Mutating an antibody Fv against a bacterial anti-sigma factor antagonist

The surface covered by the antibody lay on two helical stretches of a bacterial anti-sigma factor antagonist and the loops beside them. It mixed hydrophobic side chains with polar and charged ones. All structures and binding effects described here were predicted by computation, and none was measured in a laboratory.

Target sequence: MALKMTNREVDGVSVVALDGRIVLGEESNALREKVKGLISAGKKKIVLNMDNVTFIDSAGLGTLVAAHHSAKSQGAGLRLCHLGSKFQEVLQITKLMTVFDVYNTEAEAVASFSK

Starting Fv: VH: QVQLQQSGPGLVKPSQTLSLTCAISGDSVGADGSANNWIRQSPSRGLEWLGRILYFFRWRNDYALSVKSRITINPDTSKNQFSLQLNSVTPEDTAVYYCARLLLNIESRQEIWGQGTLVTVSS VL: DIQMTQSPSSLSASVGDRVTITCRASQTVSSSLAWYQQKPGKAPKLLIYAADNLESGVPSRFSGSGSGTDFTLTISSLQPEDFATYYCQQRYNYYTFGQGTKVEIK

Computed backbone of the complex, before any changes:
């Protein structure tokens, strides 16, 4: 599996550092289950740190969209941070930039839950 | 290694349709996260983006407003190509036409351009 | 329509000089700005993407800066192979190119 996920707690926020590829198959399934598992464990404030994401296909993007909506429907929040320039371009081309709550830094994403 | 090879006529009569083809080797035209573009260059207009086609969940087209009423860009997955059709051309459409493939994925950093095709619109 | 205006239209410089080219957008393009180099008879070549990221294989003497509406391409020490025309391109809303800056080496 070409995706590594590392969990941390920061000021009551679950931060998942994503490293590698978010693609069709095991990687997308694992990401889906990670978010679902955090919500099931009562974690309502989730940040995905994208700093080390090197590749995302349409299935991976769809998984992120589904995770965002799933979190929102269960009273949880999902934030993305540290998007690379090419991933930002993908969001603009697909018109999905406004779907996600996106932040430049992890600190800003974590702080967004304190408003 | 990904390469783009352009083909099509270099002379087109006014009011006819300009048609060009860009063949892709080393990757699929429908490769996820790839955008296939047409750009032209002339002394009077400089570099001008015309439009693109890409596959992301489904085939998607975007066209520059200036040519939107006259342009069509299509994929051909069986030949691994994408095309440009520009209807009702005038001499102002005379330019060097480029195809360009922009990979949207972080792992692939190299933007690839075709060699260019001079298309002259003249009687 | 986002208009891109480059300055200057042309310049002459000596090998080793620091060269600065500017690009202004008619409205914000955030950091979605690319720089291209074009030599006669060739397709444009991407140098810089997302305002300040160096494309693979491009010499480190090239750098980009800016955000919003004002952007700069800098060549820290001009080399003989750097004579070319340089274009900025916004990628914020579709794509629009600047009119170009021709760099001539004395």

Residues were numbered sequentially along each chain, without an antibody numbering scheme. Antibody residues are labelled heavy or light, and all others belong to the target. The starting Fv could not be placed on the target with confidence. Each variant was built on the current lead, meaning the best design up to that point, and compared with it.

Heavy G33L, in CDR-H1, gave a large predicted gain. With glycine there had been no reliable pose, whereas heavy Leu33 lay against the target's loop residue Asp57 and helical Leu61. Leucine supplies a nonpolar side chain where glycine has none, and this probably gave the loop an anchor on Leu61. The variant became the current lead.

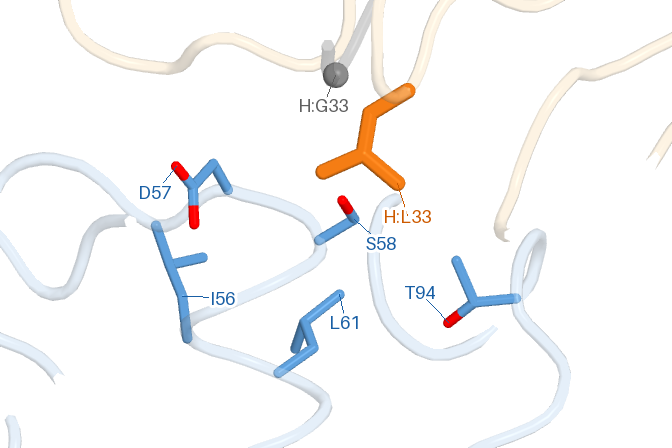
Heavy G33L near Asp57, Ser58 and Leu61, with the old residue in gray, the new side chain in orange and target residues in blue. The close-ups each come from a single predicted structure, whose polar contacts are dashed; some don't hold up in repeat predictions, and the text doesn't count them.

Light N53R, in CDR-L2, left predicted affinity about the same. Light Asn53 had hydrogen bonded to Ser85, and the arginine only grazed that residue. The bond therefore seemed to contribute little in this lead, and the mutation was not kept.

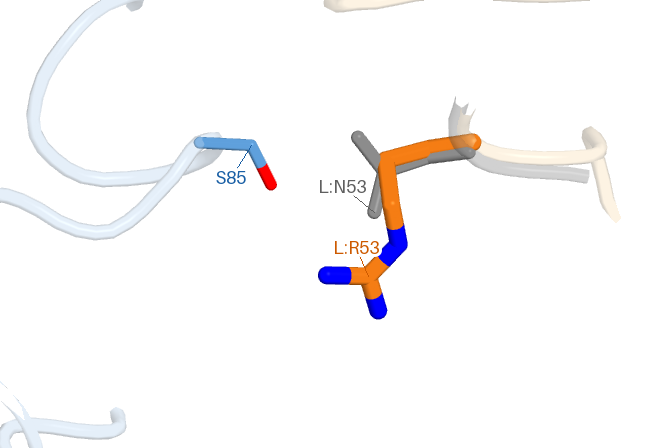
Light N53R beside target Ser85.

Light S32A + Y95K was predicted to be harmless but no improvement. In CDR-L1, light Ser32 had brushed Gln88, while the alanine rested on Gln92. In CDR-L3, light Tyr95 had been marginally in touch with Glu89 and Ile93, and the lysine found no stable partner. Elsewhere, heavy Arg52 traded packing on Ile93 for a hydrogen bond to its backbone, heavy Arg109 met Glu89, and heavy Glu107 left Thr54 and Phe55. These shifts may have cancelled out, and the lead was unchanged.

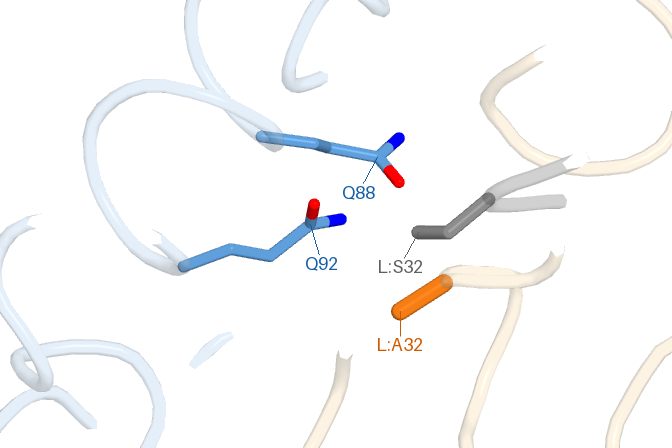
Light S32A with target Gln88 and Gln92.

Heavy L33T underperformed in silico by a wide margin. The leucine's packing on Asp57 and Leu61 gave way to faint contact with Ile56 and Asp57. Threonine is shorter, more polar and branched close to the backbone, so it probably could not supply the nonpolar reach to Leu61. Leucine stayed.

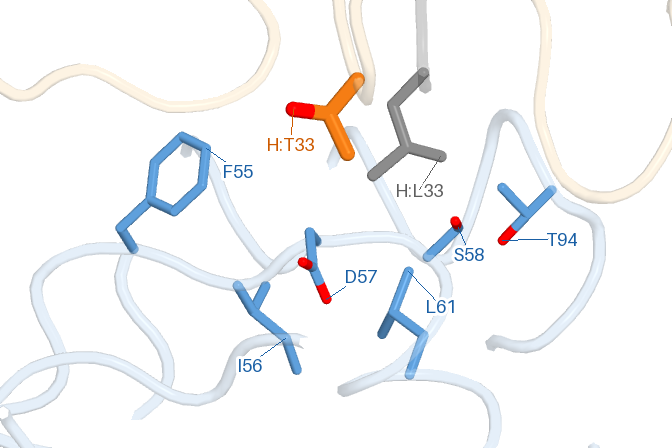
Heavy L33T among target Ile56, Asp57, Ser58 and Leu61.

For heavy I106L + light S32I, predicted affinity was higher. Heavy Ile106, in CDR-H3, had already packed on Thr54, Phe55, Lys86 and Phe87. Leucine kept those partners, added Ile56 and made a backbone hydrogen bond to Lys86, perhaps because its more distant branch point suited this largely nonpolar patch. Light Ile32 packed on Gln88 and Glu89, where serine had hardly reached Gln88, although heavy Leu104 lost touch with Glu89. Either mutation could have driven the gain, and both entered the current lead.

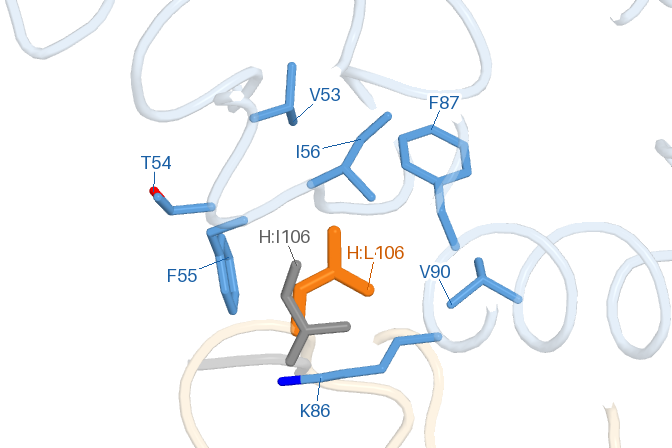
Heavy I106L with target Thr54, Phe55, Ile56, Lys86 and Phe87.

The calculation favored heavy F57G + light E55L. Heavy Phe57, in CDR-H2, had lain on Ser58 and Gly62, and glycine retained only a slight contact with Ser58. Light position 55, in CDR-L2, had no lasting target contact as either residue. Hydrogen bonds appeared from heavy Arg52 to the Ile93 backbone, heavy Arg109 to the Lys86 backbone and light Asn53 to Ser85, while that of heavy Leu106 to Lys86 disappeared. Removing the ring may have let the Fv settle differently, but the two mutations were not separated. Both were carried forward.

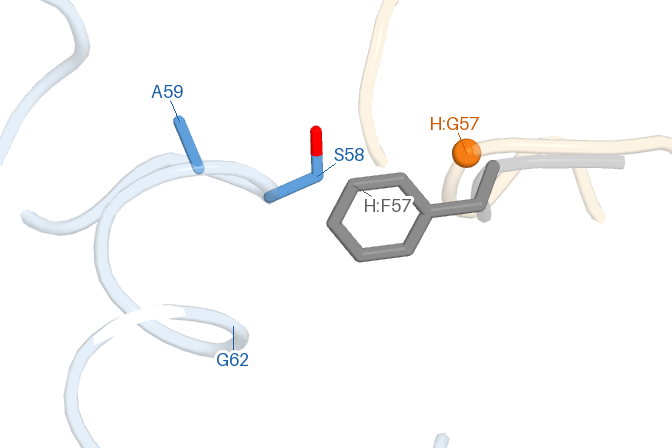
Heavy F57G near target Ser58, Ala59 and Gly62.

A large predicted loss followed heavy E107H + light I32H. Heavy Glu107, in CDR-H3, had formed a salt bridge with Arg21 and packed on Phe55. Histidine instead packed on Thr54 and hydrogen bonded to Thr54 and Lys86, but lacked the negative charge to pair with Arg21. Light His32 kept Gln88 and Gln92 but lost the isoleucine's contact with Glu89, and heavy Arg52 lost its bond to Ile93. The missing salt bridge was a plausible cause, though not an isolated one. Neither mutation was kept.

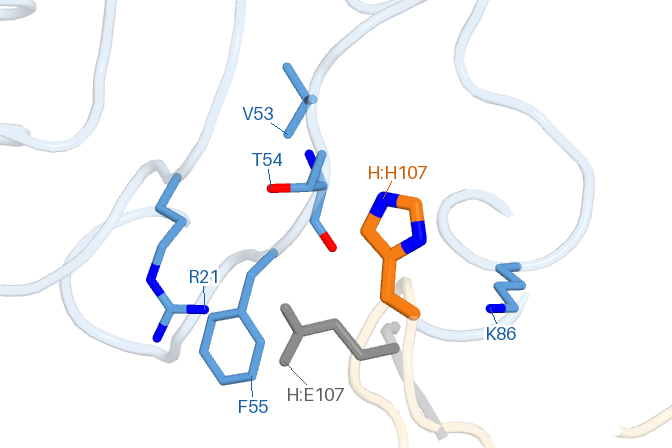
Heavy E107H with target Arg21, Thr54, Phe55 and Lys86.

Heavy L54Q + R109S was strongly disfavored by the calculation. Heavy Leu54, in CDR-H2, had packed on Thr94, whereas the polar glutamine only skimmed Ile93. Heavy Arg109, in CDR-H3, had paired with Glu89 and bonded to the Lys86 backbone, and the short, neutral serine did neither. Light Ser30 gained a hydrogen bond to Gln88, but light Asn53 and light Tyr92 lost theirs to Ser85 and Gln92. Losing the nonpolar contact, the charge pair or both could explain the result. The pair was discarded.

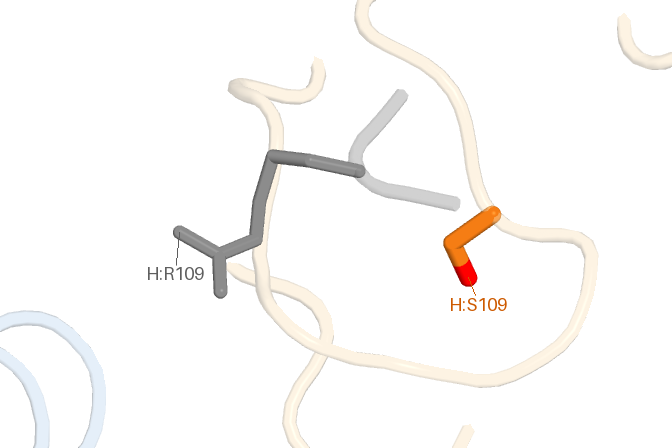
Heavy R109S, with the old binder laid onto the new pose and no target residue close enough to be drawn.

Heavy L33M + F56W was predicted to be very harmful. Methionine touched the same Asp57, Ser58 and Leu61 as leucine had in the current lead. In CDR-H2, heavy Trp56 kept the phenylalanine's contacts with Ser58, Leu61 and Leu96 but lost Thr94, and heavy Leu106 came away from Thr54 and Phe55. The larger ring may have displaced the Fv, or the flexible methionine may have anchored it less well. The lead stood.

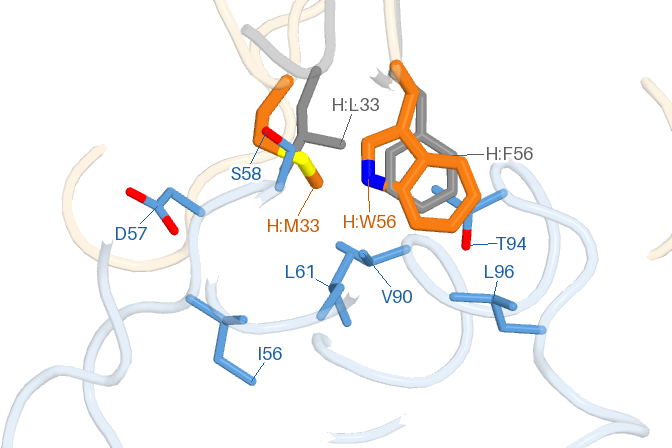
Heavy L33M + F56W near target Asp57, Ser58, Leu61, Thr94 and Leu96.

With light S31T + Y49M, predicted affinity was lower. Light Thr31, in CDR-L1, hydrogen bonded to Ser85, where serine had only brushed Ser85 and Gln88. The framework residue light Tyr49 had covered Lys86 and Glu89, but methionine reached only Lys86. Light Arg91 and light Tyr95 picked up Glu89, while light Asn53 lost Ser85 and Lys86 and heavy Arg52 lost its Ile93 bond. A broad ring may suit the long Lys86 and Glu89 side chains better than a narrow chain does. Both mutations were dropped.

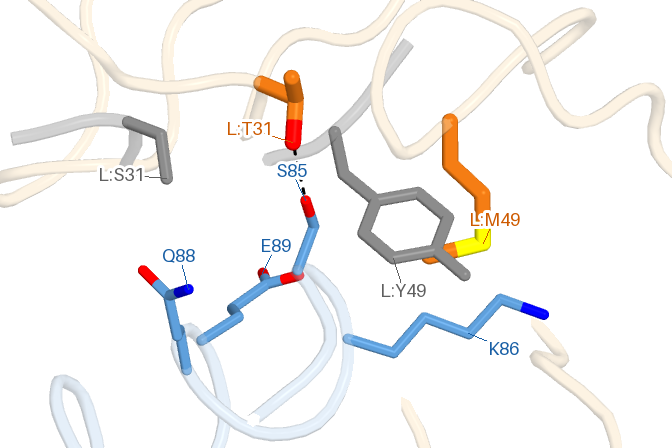
Light S31T + Y49M with target Ser85, Lys86, Gln88 and Glu89.

Light Y92R, in CDR-L3, produced a large predicted loss. Arginine preserved the backbone hydrogen bond to Gln92 but not the tyrosine's packing on that residue. Heavy Arg52 and heavy Arg109 also lost their bonds to the target backbone, and heavy Leu54 left Thr94. These distant effects of a single mutation suggested that the ring helped position the whole Fv. Tyrosine was retained.

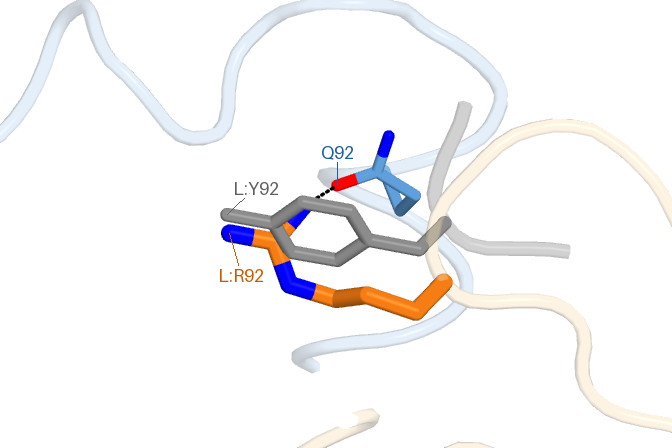
Light Y92R beside target Gln92.

Heavy L33I + light Y49G fell far below the current lead in silico. Heavy Ile33 still met Asp57 and Ser58 but touched Val90 in place of Leu61. Light Gly49 had no side chain to replace the tyrosine's packing on Lys86 and Glu89. Heavy Arg52 and heavy Arg109 again lost their backbone partners, and heavy Leu54 moved from Thr94 to Ile93. The result fitted a preference for both leucine and tyrosine without apportioning the loss, and neither mutation was adopted.

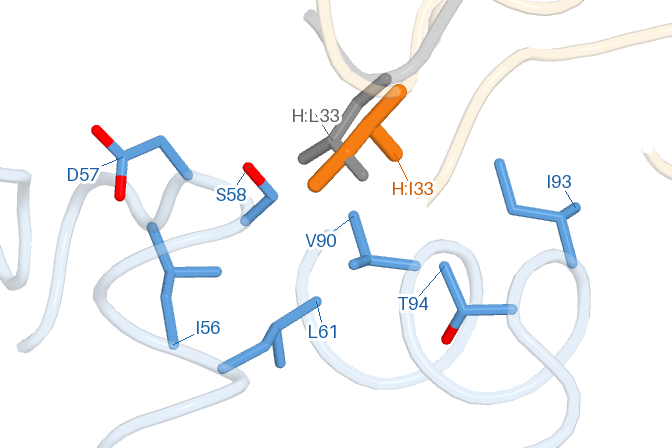
Heavy L33I among target Asp57, Ser58, Leu61 and Val90.

Light I32R + N53E was disfavored by the calculation. Light Arg32 hydrogen bonded to Gln88 and Gln92, replacing the isoleucine's packing on Gln88, Glu89 and Gln92. Light Glu53 lost the asparagine's contacts with Ser85 and Lys86 and made no stable new one. Light Arg91 and light Tyr95 gained Glu89, but heavy Arg52, heavy Leu54 and heavy Arg109 each lost a contact. The new hydrogen bonds apparently did not make up for what was lost, and the lead remained.

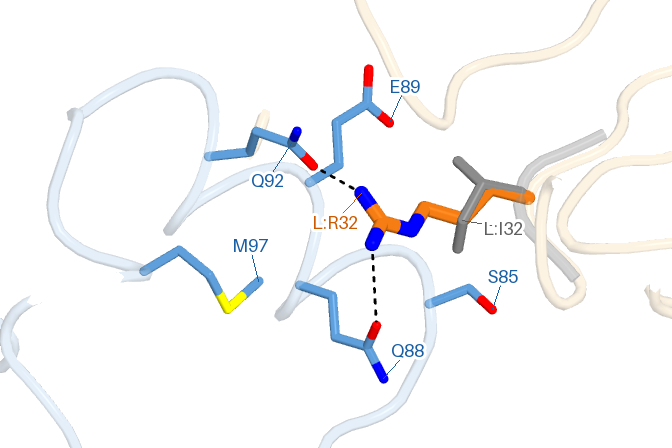
Light I32R near target Gln88, Glu89 and Gln92, with the old binder laid onto the new pose.

Heavy F56A + light S31V outperformed the current lead in silico. Heavy Phe56 had packed on Ser58, Leu61, Thr94 and Leu96, and alanine kept only a glancing contact with Ser58. Light Val31 packed on Ser85, which serine had merely brushed. The valine may have outweighed the lost ring, or the ring may have been crowding its site, but the contacts alone did not explain the gain. Both mutations were kept.

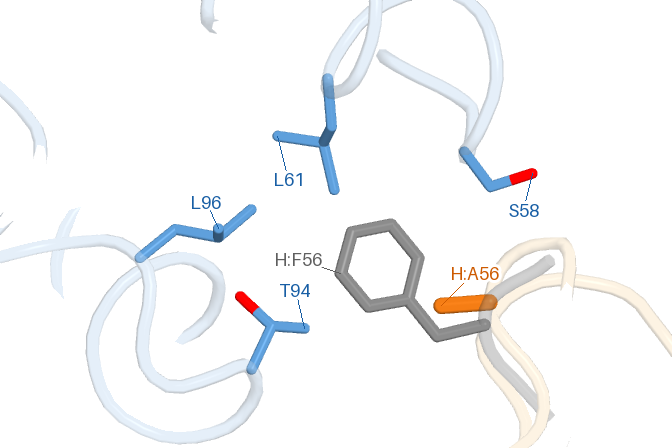
Heavy F56A near target Ser58, Leu61, Thr94 and Leu96.

That variant was the best design overall, with a confidently predicted interface and a large predicted gain over the start. It carried heavy G33L + F56A + F57G + I106L and light S31V + S32I + E55L.

Final Fv: VH: QVQLQQSGPGLVKPSQTLSLTCAISGDSVGADLSANNWIRQSPSRGLEWLGRILYAGRWRNDYALSVKSRITINPDTSKNQFSLQLNSVTPEDTAVYYCARLLLNLESRQEIWGQGTLVTVSS VL: DIQMTQSPSSLSASVGDRVTITCRASQTVSVILAWYQQKPGKAPKLLIYAADNLLSGVPSRFSGSGSGTDFTLTISSLQPEDFATYYCQQRYNYYTFGQGTKVEIK

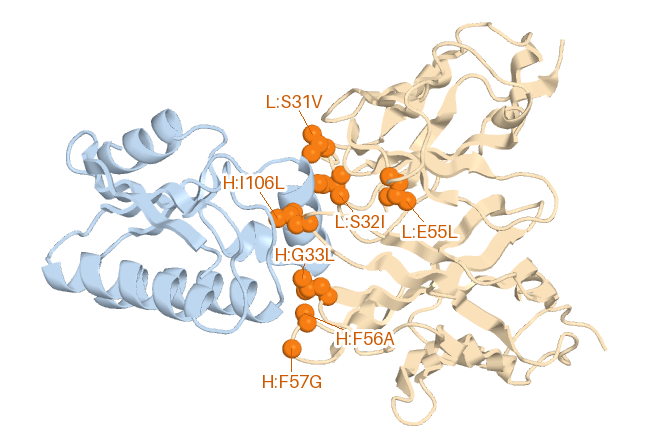
The whole final complex, with the target in pale blue, the binder in pale orange and side chains that differ from the start as orange spheres.

For this target, the predictions favored nonpolar anchors bordered by complementary charges. The clearest preferences, each tested by a single mutation, were leucine at heavy 33 against Asp57, Ser58 and Leu61, and tyrosine at light 92 against Gln92. Paired mutations supported leucine at heavy 106 on the patch around Phe55, Ile56 and Phe87, leucine at heavy 54 on Thr94, branched nonpolar residues at light 31 and 32 along Ser85 to Gln92, and tyrosine at light 49 over Lys86 and Glu89. They also supported an acid at heavy 107 for Arg21 and an arginine at heavy 109 for Glu89. In the final model, light Arg91 also paired with Glu89, heavy Asp62 paired with Lys95 and heavy Arg52 bonded to the Ile93 backbone, though none of these positions was mutated.

The calculations argued against shortening the heavy 33 anchor, replacing the light-chain tyrosines at 49 and 92, removing the charge pairs, or putting histidine or arginine at light 32, with the caution that most of these changes came in pairs. Small residues at heavy 56 and 57 were part of favored variants despite touching less of the target, so extra bulk or extra hydrogen bonds were no guarantee of higher predicted affinity.